# Substitutions in a minibinder against a PIN domain protein

The target is a PIN domain protein from Betaproteobacteria: MAEVPDTTEALVLDTNIALDLFVFEDPATESLRAALAGGQWIATTAMREELVRVLAYPQIARRLTAQTRPAQAVLDAFDRCTRLVAEAPKAAYTCKDPDDQKFIDLAAAHRATLVSKDDAVLCMAKRLARVGVHVCREWSPSHVD

The starting design is an 89-residue minibinder: GKKRRRRRFEELLKKAETDEDYRLAVELAIENDDVDMLEEAVENYMRKSGLSYEEAEEKIDELLLEAMRRSRNFKRFMRRWQRRQEERR

A model of the two together, with the target as the first chain:
Amino acid sequence: MAEVPDTTEALVLDTNIALDLFVFEDPATESLRAALAGGQWIATTAMREELVRVLAYPQIARRLTAQTRPAQAVLDAFDRCTRLVAEAPKAAYTCKDPDDQKFIDLAAAHRATLVSKDDAVLCMAKRLARVGVHVCREWSPSHVD
Amino acid sequence: GKKRRRRRFEELLKKAETDEDYRLAVELAIENDDVDMLEEAVENYMRKSGLSYEEAEEKIDELLLEAMRRSRNFKRFMRRWQRRQEERR
């Protein structure tokens, strides 16, 4: 496959960003929601499996019950908004939290923007930039060339 | 370091009375990646409120969930807290 720069930014989202989108409905994610319609959000089966596990945590399950929202509705939204892609090989840089490595690997393989609130990821921002990954805590659209 | 942060936490809990006090205790537990601090907050709340452990834990879990939106250590902390909660049952 030819290495053509993708002018539509691929997005890799940490699990807690998915929670902000679909469980907490955080206003800070409004810009991100607009981008999701374009198929920018890529994910692997392992990332989906992590979301399944996190939705079962008692604190999250109680919140969903209070909202009259089954976990399946969150998973359905995840499935509608993501493009499922193959697992990526391990990236050059290793995250100190093993649970975050898969997000870094995928972002590196696709030269994606990685959205995360985890310090283990955010502290790697300069290193990850060397392999084409833009790390940010909050995503906003960029149309500047 | 850790001894100063532990002492600070203990002083906070000794004087804890309001939801704000417990919110700060929860935030400190997350900041230090220390589930023992969170369990101590549950026990402290239980003793001062007269609630059952389960009721106190649910209150602390509500504060934890709200703090998650700002947390930089969410995934590892929550995994460890869930394991601790399962061990008590």

The site has an acidic region (target D14, E50, D99, D100 and D119), exposed nonpolar and aromatic residues (L19, F24 and Y57), and a helix presenting Q59, R62 and R63. The binder faces it with helices 4 and 5 and the loop between them.

All structures and outcomes here are computed predictions, not measurements. Each variant is compared with the parent sequence, the best design up to that point.

## R to G at position 72, Q to L at position 85

The predicted affinity of this variant comes out ahead of the starting design's. In the binder's loop, R72 forms a salt bridge with target D119 but sits near the like charge of target R137. Glycine gives up both and keeps the backbone hydrogen bond to D119. In helix 5, leucine loses the hydrogen bond to target Q59 and only grazes it. Relief of repulsion may explain the gain, though neither substitution is tested alone. Both are carried forward.

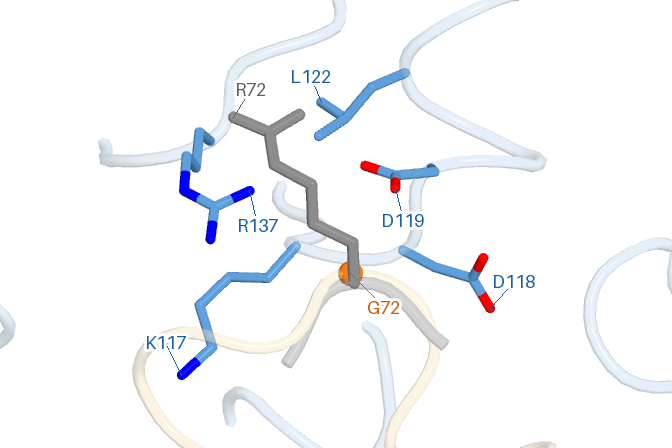
R to G at position 72 near target D119 and R137, with the old side chain gray, the new one orange and target residues blue. In every panel, a dashed line is a polar contact in that particular model; the discussion ignores those that don't recur across predictions.

## S to H at position 71, M to R at position 78

This pair is predicted to be strongly destabilizing for binding. Binder S71 hardly reaches target K117, whereas M78 packs against target Y57 and Q59. The variant has no reliable pose, but a charge in place of methionine, or a ring crowding the loop, could be responsible. The parent sequence stays.

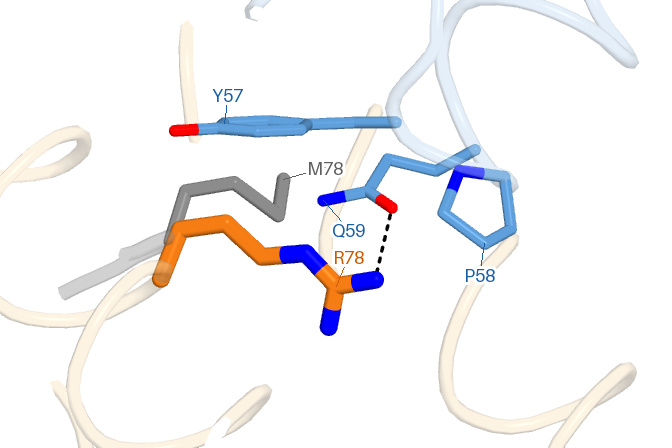
M to R at position 78, with target Y57, P58 and Q59.

## L to Y at position 65, S to T at position 71

Under these substitutions, predicted affinity moves downward. Binder L65, in helix 4, lies against target F24, Q59 and R63. Tyrosine trades Q59 for target V23 and I60, while T71 only brushes target N16. The links from binder R69 to target D26 and from binder G72 to target D119 disappear, suggesting that added bulk disturbs the neighboring fit. Neither is kept.

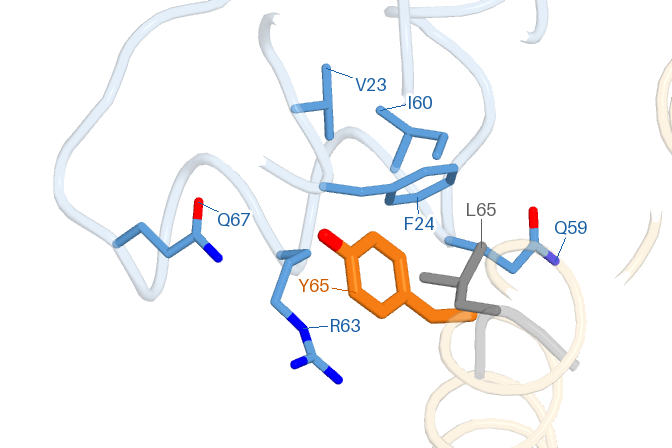
L to Y at position 65, with target V23, F24, Q59, I60 and R63.

## N to A at position 32, E to Q at 58, K to A at 59, M to S at 68

Modelled binding improves with this set. Binder positions 32 and 59 make no lasting contact before or after, Q58 rests on target R62 as the glutamate did, and S68 gives up methionine's packing on target F24. Elsewhere, binder E57 now engages target Q59 and R62, and binder E62 pairs with target R63. Helix 4 may seat better, though no single substitution can be credited. This becomes the parent sequence.

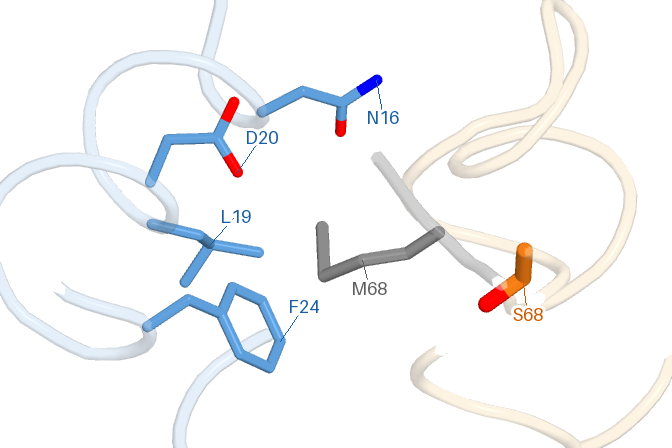
M to S at position 68, with target N16, L19, D20 and F24.

## E to Y at position 57, E to D at 62, L to M at 65, K to P at 75

When you put these into the binder, predicted affinity falls sharply, and no dependable pose emerges. The parent's E57, E62 and L65 hold helix 4 against the target, and its K75 forms salt bridges with target D14, E50 and D100. Proline removes that charge and tends to break helices, making it a likely culprit. The set is dropped.

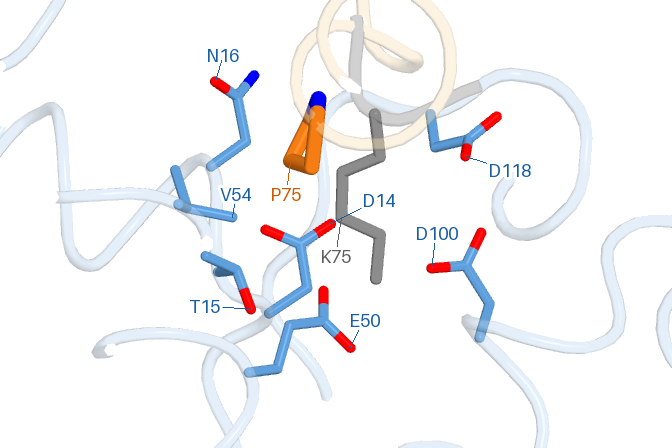
K to P at position 75, with target D14, E50 and D100.

## E to F at position 57, E to R at 62, R to Q at 69, R to Y at 76

Against the parent sequence, computed affinity comes out far behind. Each replaced residue makes a salt bridge: binder E57 with target R62, E62 with target R63, R69 with target D20 and D26, and R76 with target D97. Removing or reversing these charges plausibly explains why no convincing pose is found. None is retained.

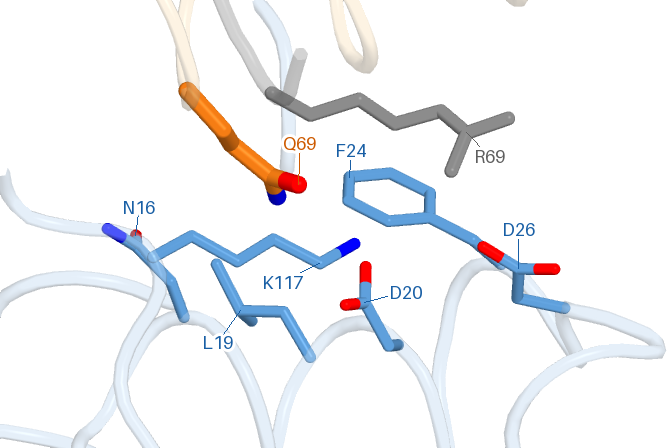
R to Q at position 69, with target D20, F24, D26 and K117.

## Q to D at position 58, G to N at 72, R to H at 76, Q to V at 82

The prediction here is strongly destabilizing for binding. Binder D58 gains a salt bridge with target R62, but binder E57 loses its own. N72 hydrogen-bonds to target D119 and R137 in place of glycine's backbone pairing. H76 loses the salt bridge to target D97, and V82 stays on target Y57 without bonding to Q59. The new polar contacts apparently fail to repay the old, and the parent sequence stands.

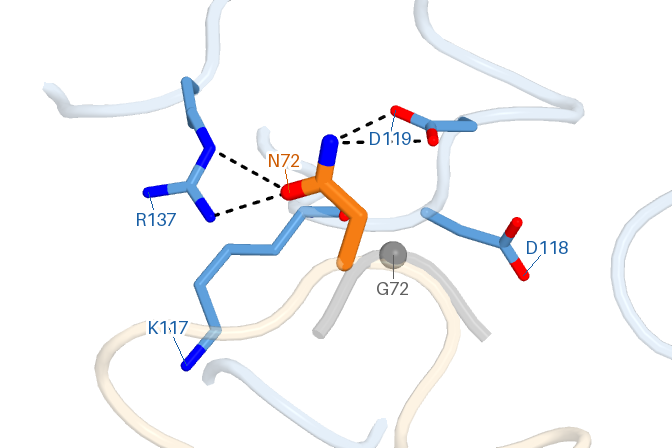
G to N at position 72, with target K117, D118, D119 and R137.

## F to Q at position 74, R to K at position 79

With this pair in helix 5, predicted affinity moves steeply downward. Binder F74 packs on target N16 and L19, but glutamine keeps only N16. K79 retains the salt bridge to target D99 and meets Y57, but loses D97. Binder K75 also parts from target D14. A polar side chain probably covers L19 poorly, and lysine may span neighboring acids less well than arginine. Both are discarded.

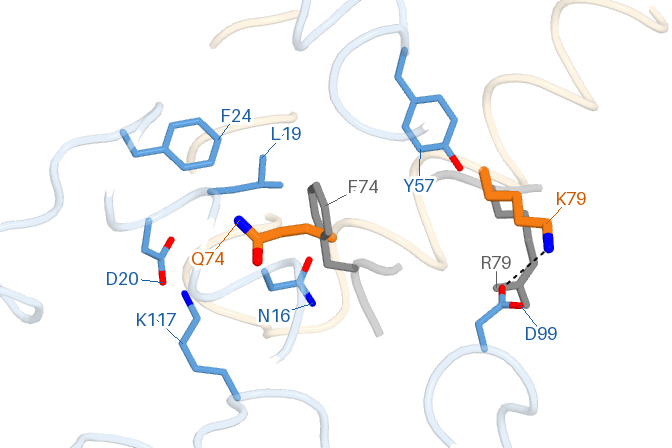
F to Q at position 74 and R to K at position 79, with target N16, L19, Y57 and D99.

## Q to W at position 58, D to T at position 61

Modelled binding worsens greatly. Tryptophan packs on target R62 as glutamine did. Threonine stays against target Q59 but cannot form binder D61's salt bridge to R62. Binder G72 and K75 also lose their links to target D119 and D14, so the disturbance seems to spread beyond helix 4. The parent sequence is unchanged.

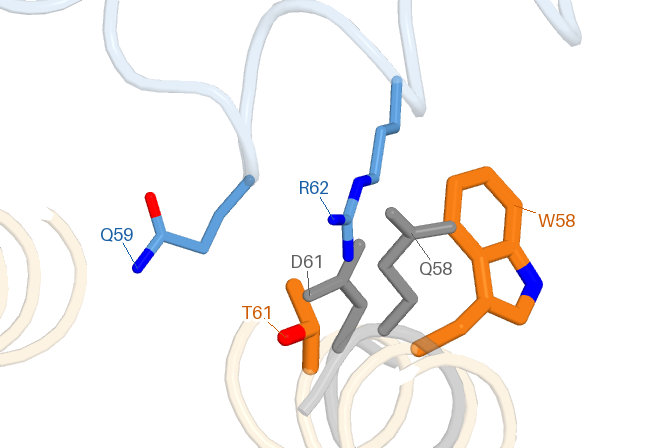
D to T at position 61 and Q to W at position 58, with target Q59 and R62.

## E to R at position 57, E to A at 62, F to Y at 74, R to H at 76

Put these into the binder and predicted affinity falls a long way, leaving no trustworthy pose. The set removes the acids paired with target R62 and R63 and the arginine paired with target D97. It also adds a hydroxyl to the ring beside target L19. Placing arginine opposite target R62 may be especially costly. Nothing is carried forward.

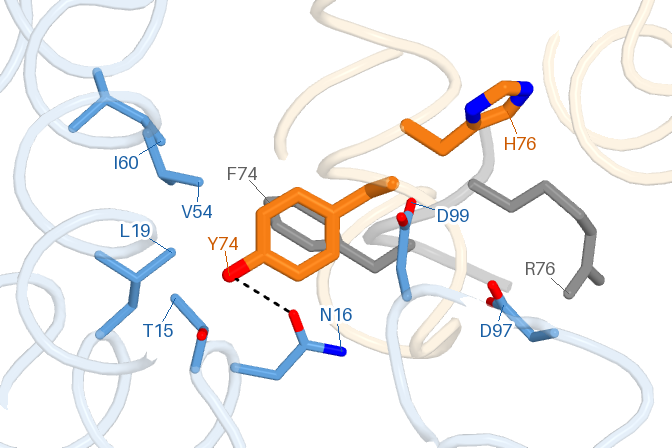
F to Y at position 74 and R to H at position 76, with target N16, L19, D97 and D99.

## K to A at position 14, E to V at 27, Y to F at 53, E to D at 54

This variant's predicted affinity comes out ahead of its parent's. These positions, in binder helices 1, 2 and 4, make no persistent target contact before or after. The contacts do not explain the gain, which might arise within the binder's fold. All four join the parent sequence.

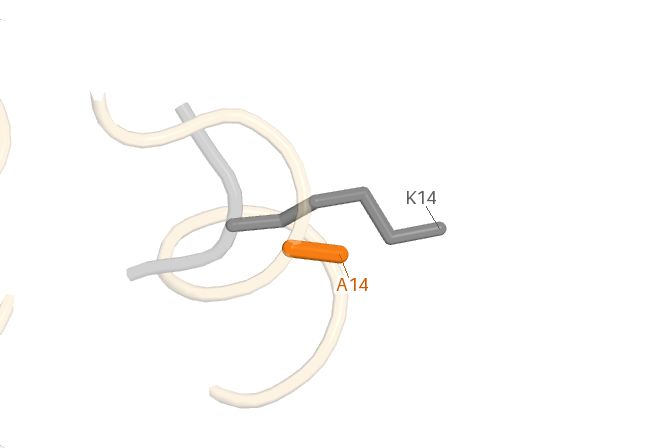
K to A at position 14, with no target residue close enough to draw.

## E to R at position 62, L to G at 64, R to N at 70, R to H at 79

This combination is computed to be heavily destabilizing for binding. The binder's new R62 loses the salt bridge to target R63, and G64 loses leucine's packing on target Q59. N70 hydrogen-bonds to target K117 and R137, while H79 exchanges target D97 and D99 for Y57. The pose shifts, perhaps because both helices lose charge pairs and glycine loosens helix 4. The set is not adopted.

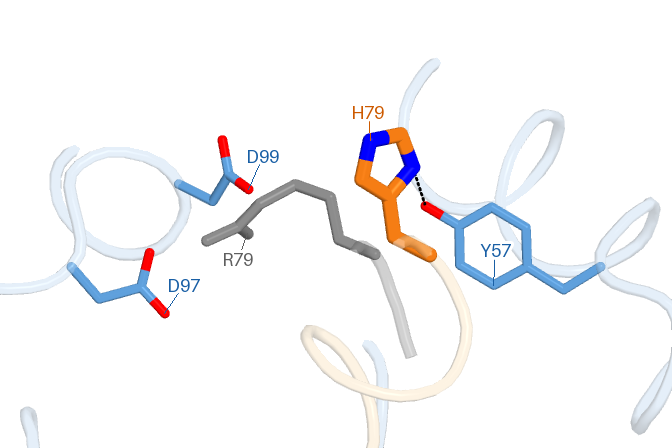
R to H at position 79, with target Y57, D97 and D99.

## E to G at position 17, E to D at position 62

Under this pair, predicted affinity moves upward. Binder position 17 lies in a loop with no steady target contact. The shorter D62 keeps the salt bridge to target R63, while binder R76 loses one to target D118. These contacts leave the gain unexplained, but aspartate at 62 was probably not what sank the earlier proline-containing variant. Both substitutions are kept.

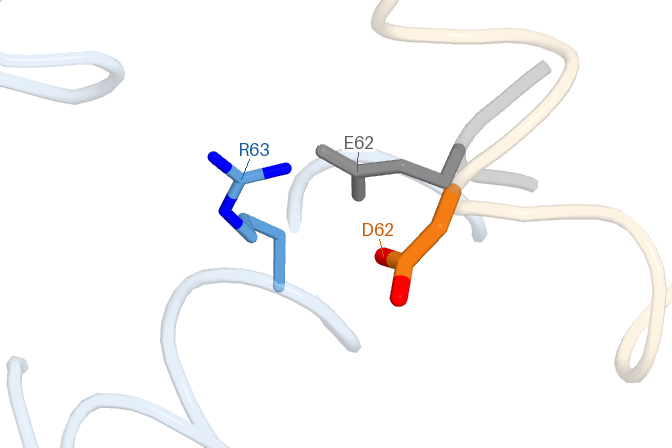
E to D at position 62, with target R63.

## R to L at position 69, S to P at 71, K to A at 75, L to V at 85

Predicted binding worsens drastically, and the pose is uncertain. Binder S71 and L85 are peripheral, but R69 pairs with target D20 and D26, and K75 with target D14, E50 and D100. Leaving those acids without partners is a plausible cause, and proline may also distort the loop. The parent sequence stays.

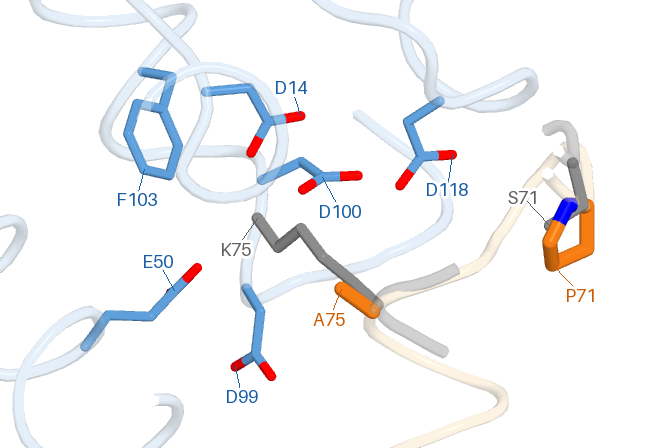
K to A at position 75 and S to P at position 71, laid onto the earlier design's pose, with target D14, E50 and D100.

## Q to G at position 58, S to I at 71, F to M at 74, Q to M at 82

With these in the binder, expected affinity falls markedly. G58 leaves target R62, and I71 remains peripheral. M74 keeps target L19 but exchanges N16 for F24. M82 packs on target Y57 and P58 without glutamine's hydrogen bond to Q59. Binder D62 and K75 lose salt bridges to target R63 and D14, and the new packing seems not to compensate. None is kept.

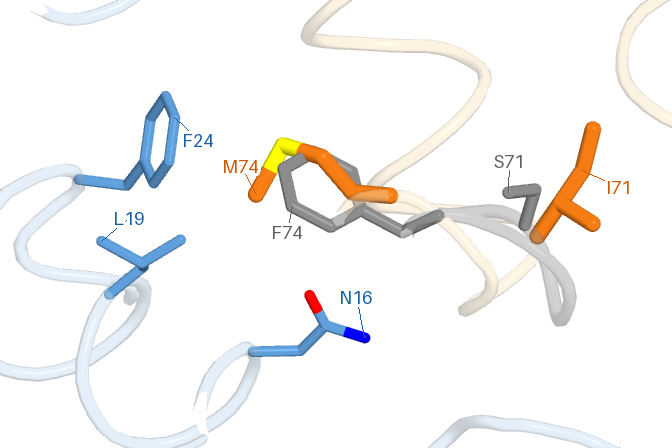
F to M at position 74 and S to I at position 71, with target N16, L19 and F24.

## D to E at position 61, F to L at 74, R to Y at 79, Q to E at 82

Computed affinity comes out behind the parent's. Binder E61 preserves aspartate's contacts with target Q59 and R62, though binder E57 loses both. L74 leaves target N16 and L19 for F24, Y79 swaps its salt bridges for packing on target Y57, and E82 moves from target Y57 and Q59 to P58. Helix 5 appears less well matched to the site, and the variant is set aside.

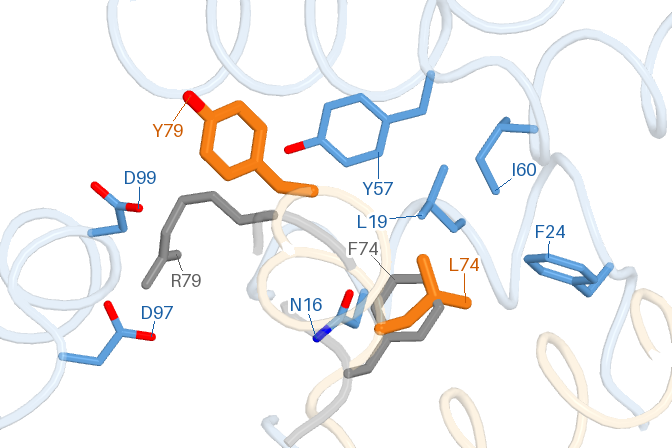
F to L at position 74 and R to Y at position 79, with target L19, F24, Y57, D97 and D99.

## L to H at position 65, E to T at 66, F to K at 74, R to E at 76

This set is predicted to be severely destabilizing for binding, with no well-defined pose. Binder E66 has no steady contact, and R76 only skirts target D97 and D118, although glutamate could repel them. Polar replacements for binder L65 and F74 probably suit target F24 and L19 badly. The parent sequence is retained.

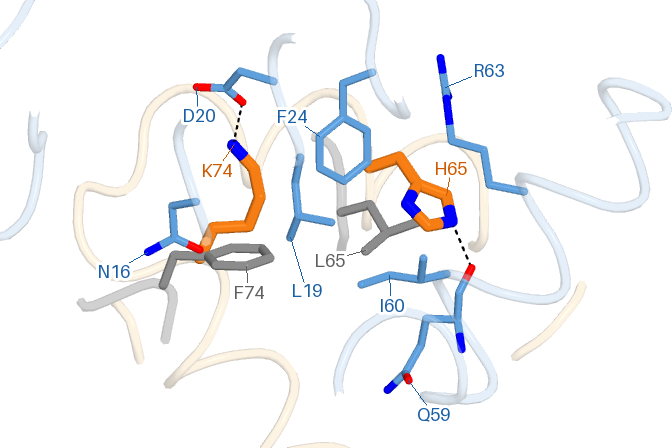
L to H at position 65 and F to K at position 74, with target L19, F24, Q59 and R63.

## The final design and what the target wants

The best design is the variant that introduced G17 and D62, with all earlier retained substitutions: GKKRRRRRFEELLAKAGTDEDYRLAVVLAIEADDVDMLEEAVENYMRKSGLSFDEAEQAIDDLLLEASRRSGNFKRFMRRWQRRLEERR

Its interface is confidently modelled, and it is predicted to bind far better than the starting design.

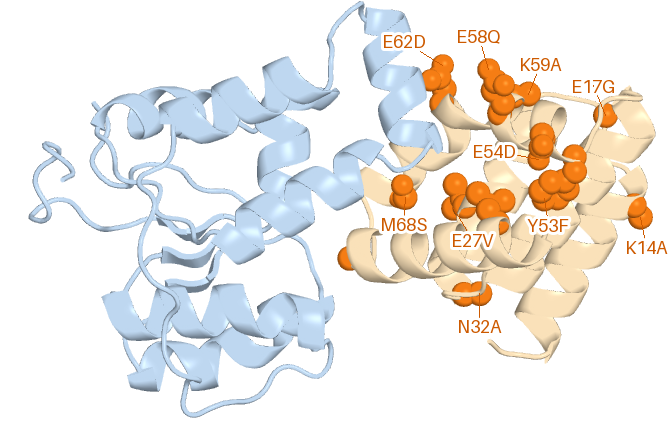
The whole final complex, with the target pale blue, the binder pale orange and side chains that differ from the start as orange spheres.

Because substitutions always come in groups, preferences at single positions are inferences. The predictions favor acids at binder positions 57, 61 and 62, facing target R62 and R63. They favor basic residues opposite the target's acids: R69 against D20 and D26, K75 against D14, E50 and D100, and R79 against D97 and D99.

For packing, they favor binder L65 on target F24, F74 on target L19 and N16, and M78 on target Y57 and Q59. Binder Q58 rests on target R62, and Q82 combines packing on target Y57 with a hydrogen bond to Q59. A small loop, with S71 and G72, accompanies the backbone bond to target D119.

The predictions argue against removing or reversing the paired charges, putting polar residues at the hydrophobic packing positions, or adding proline or bulk around the loop. Every variant that replaces binder F74 fares worse, even with another aromatic or nonpolar side chain.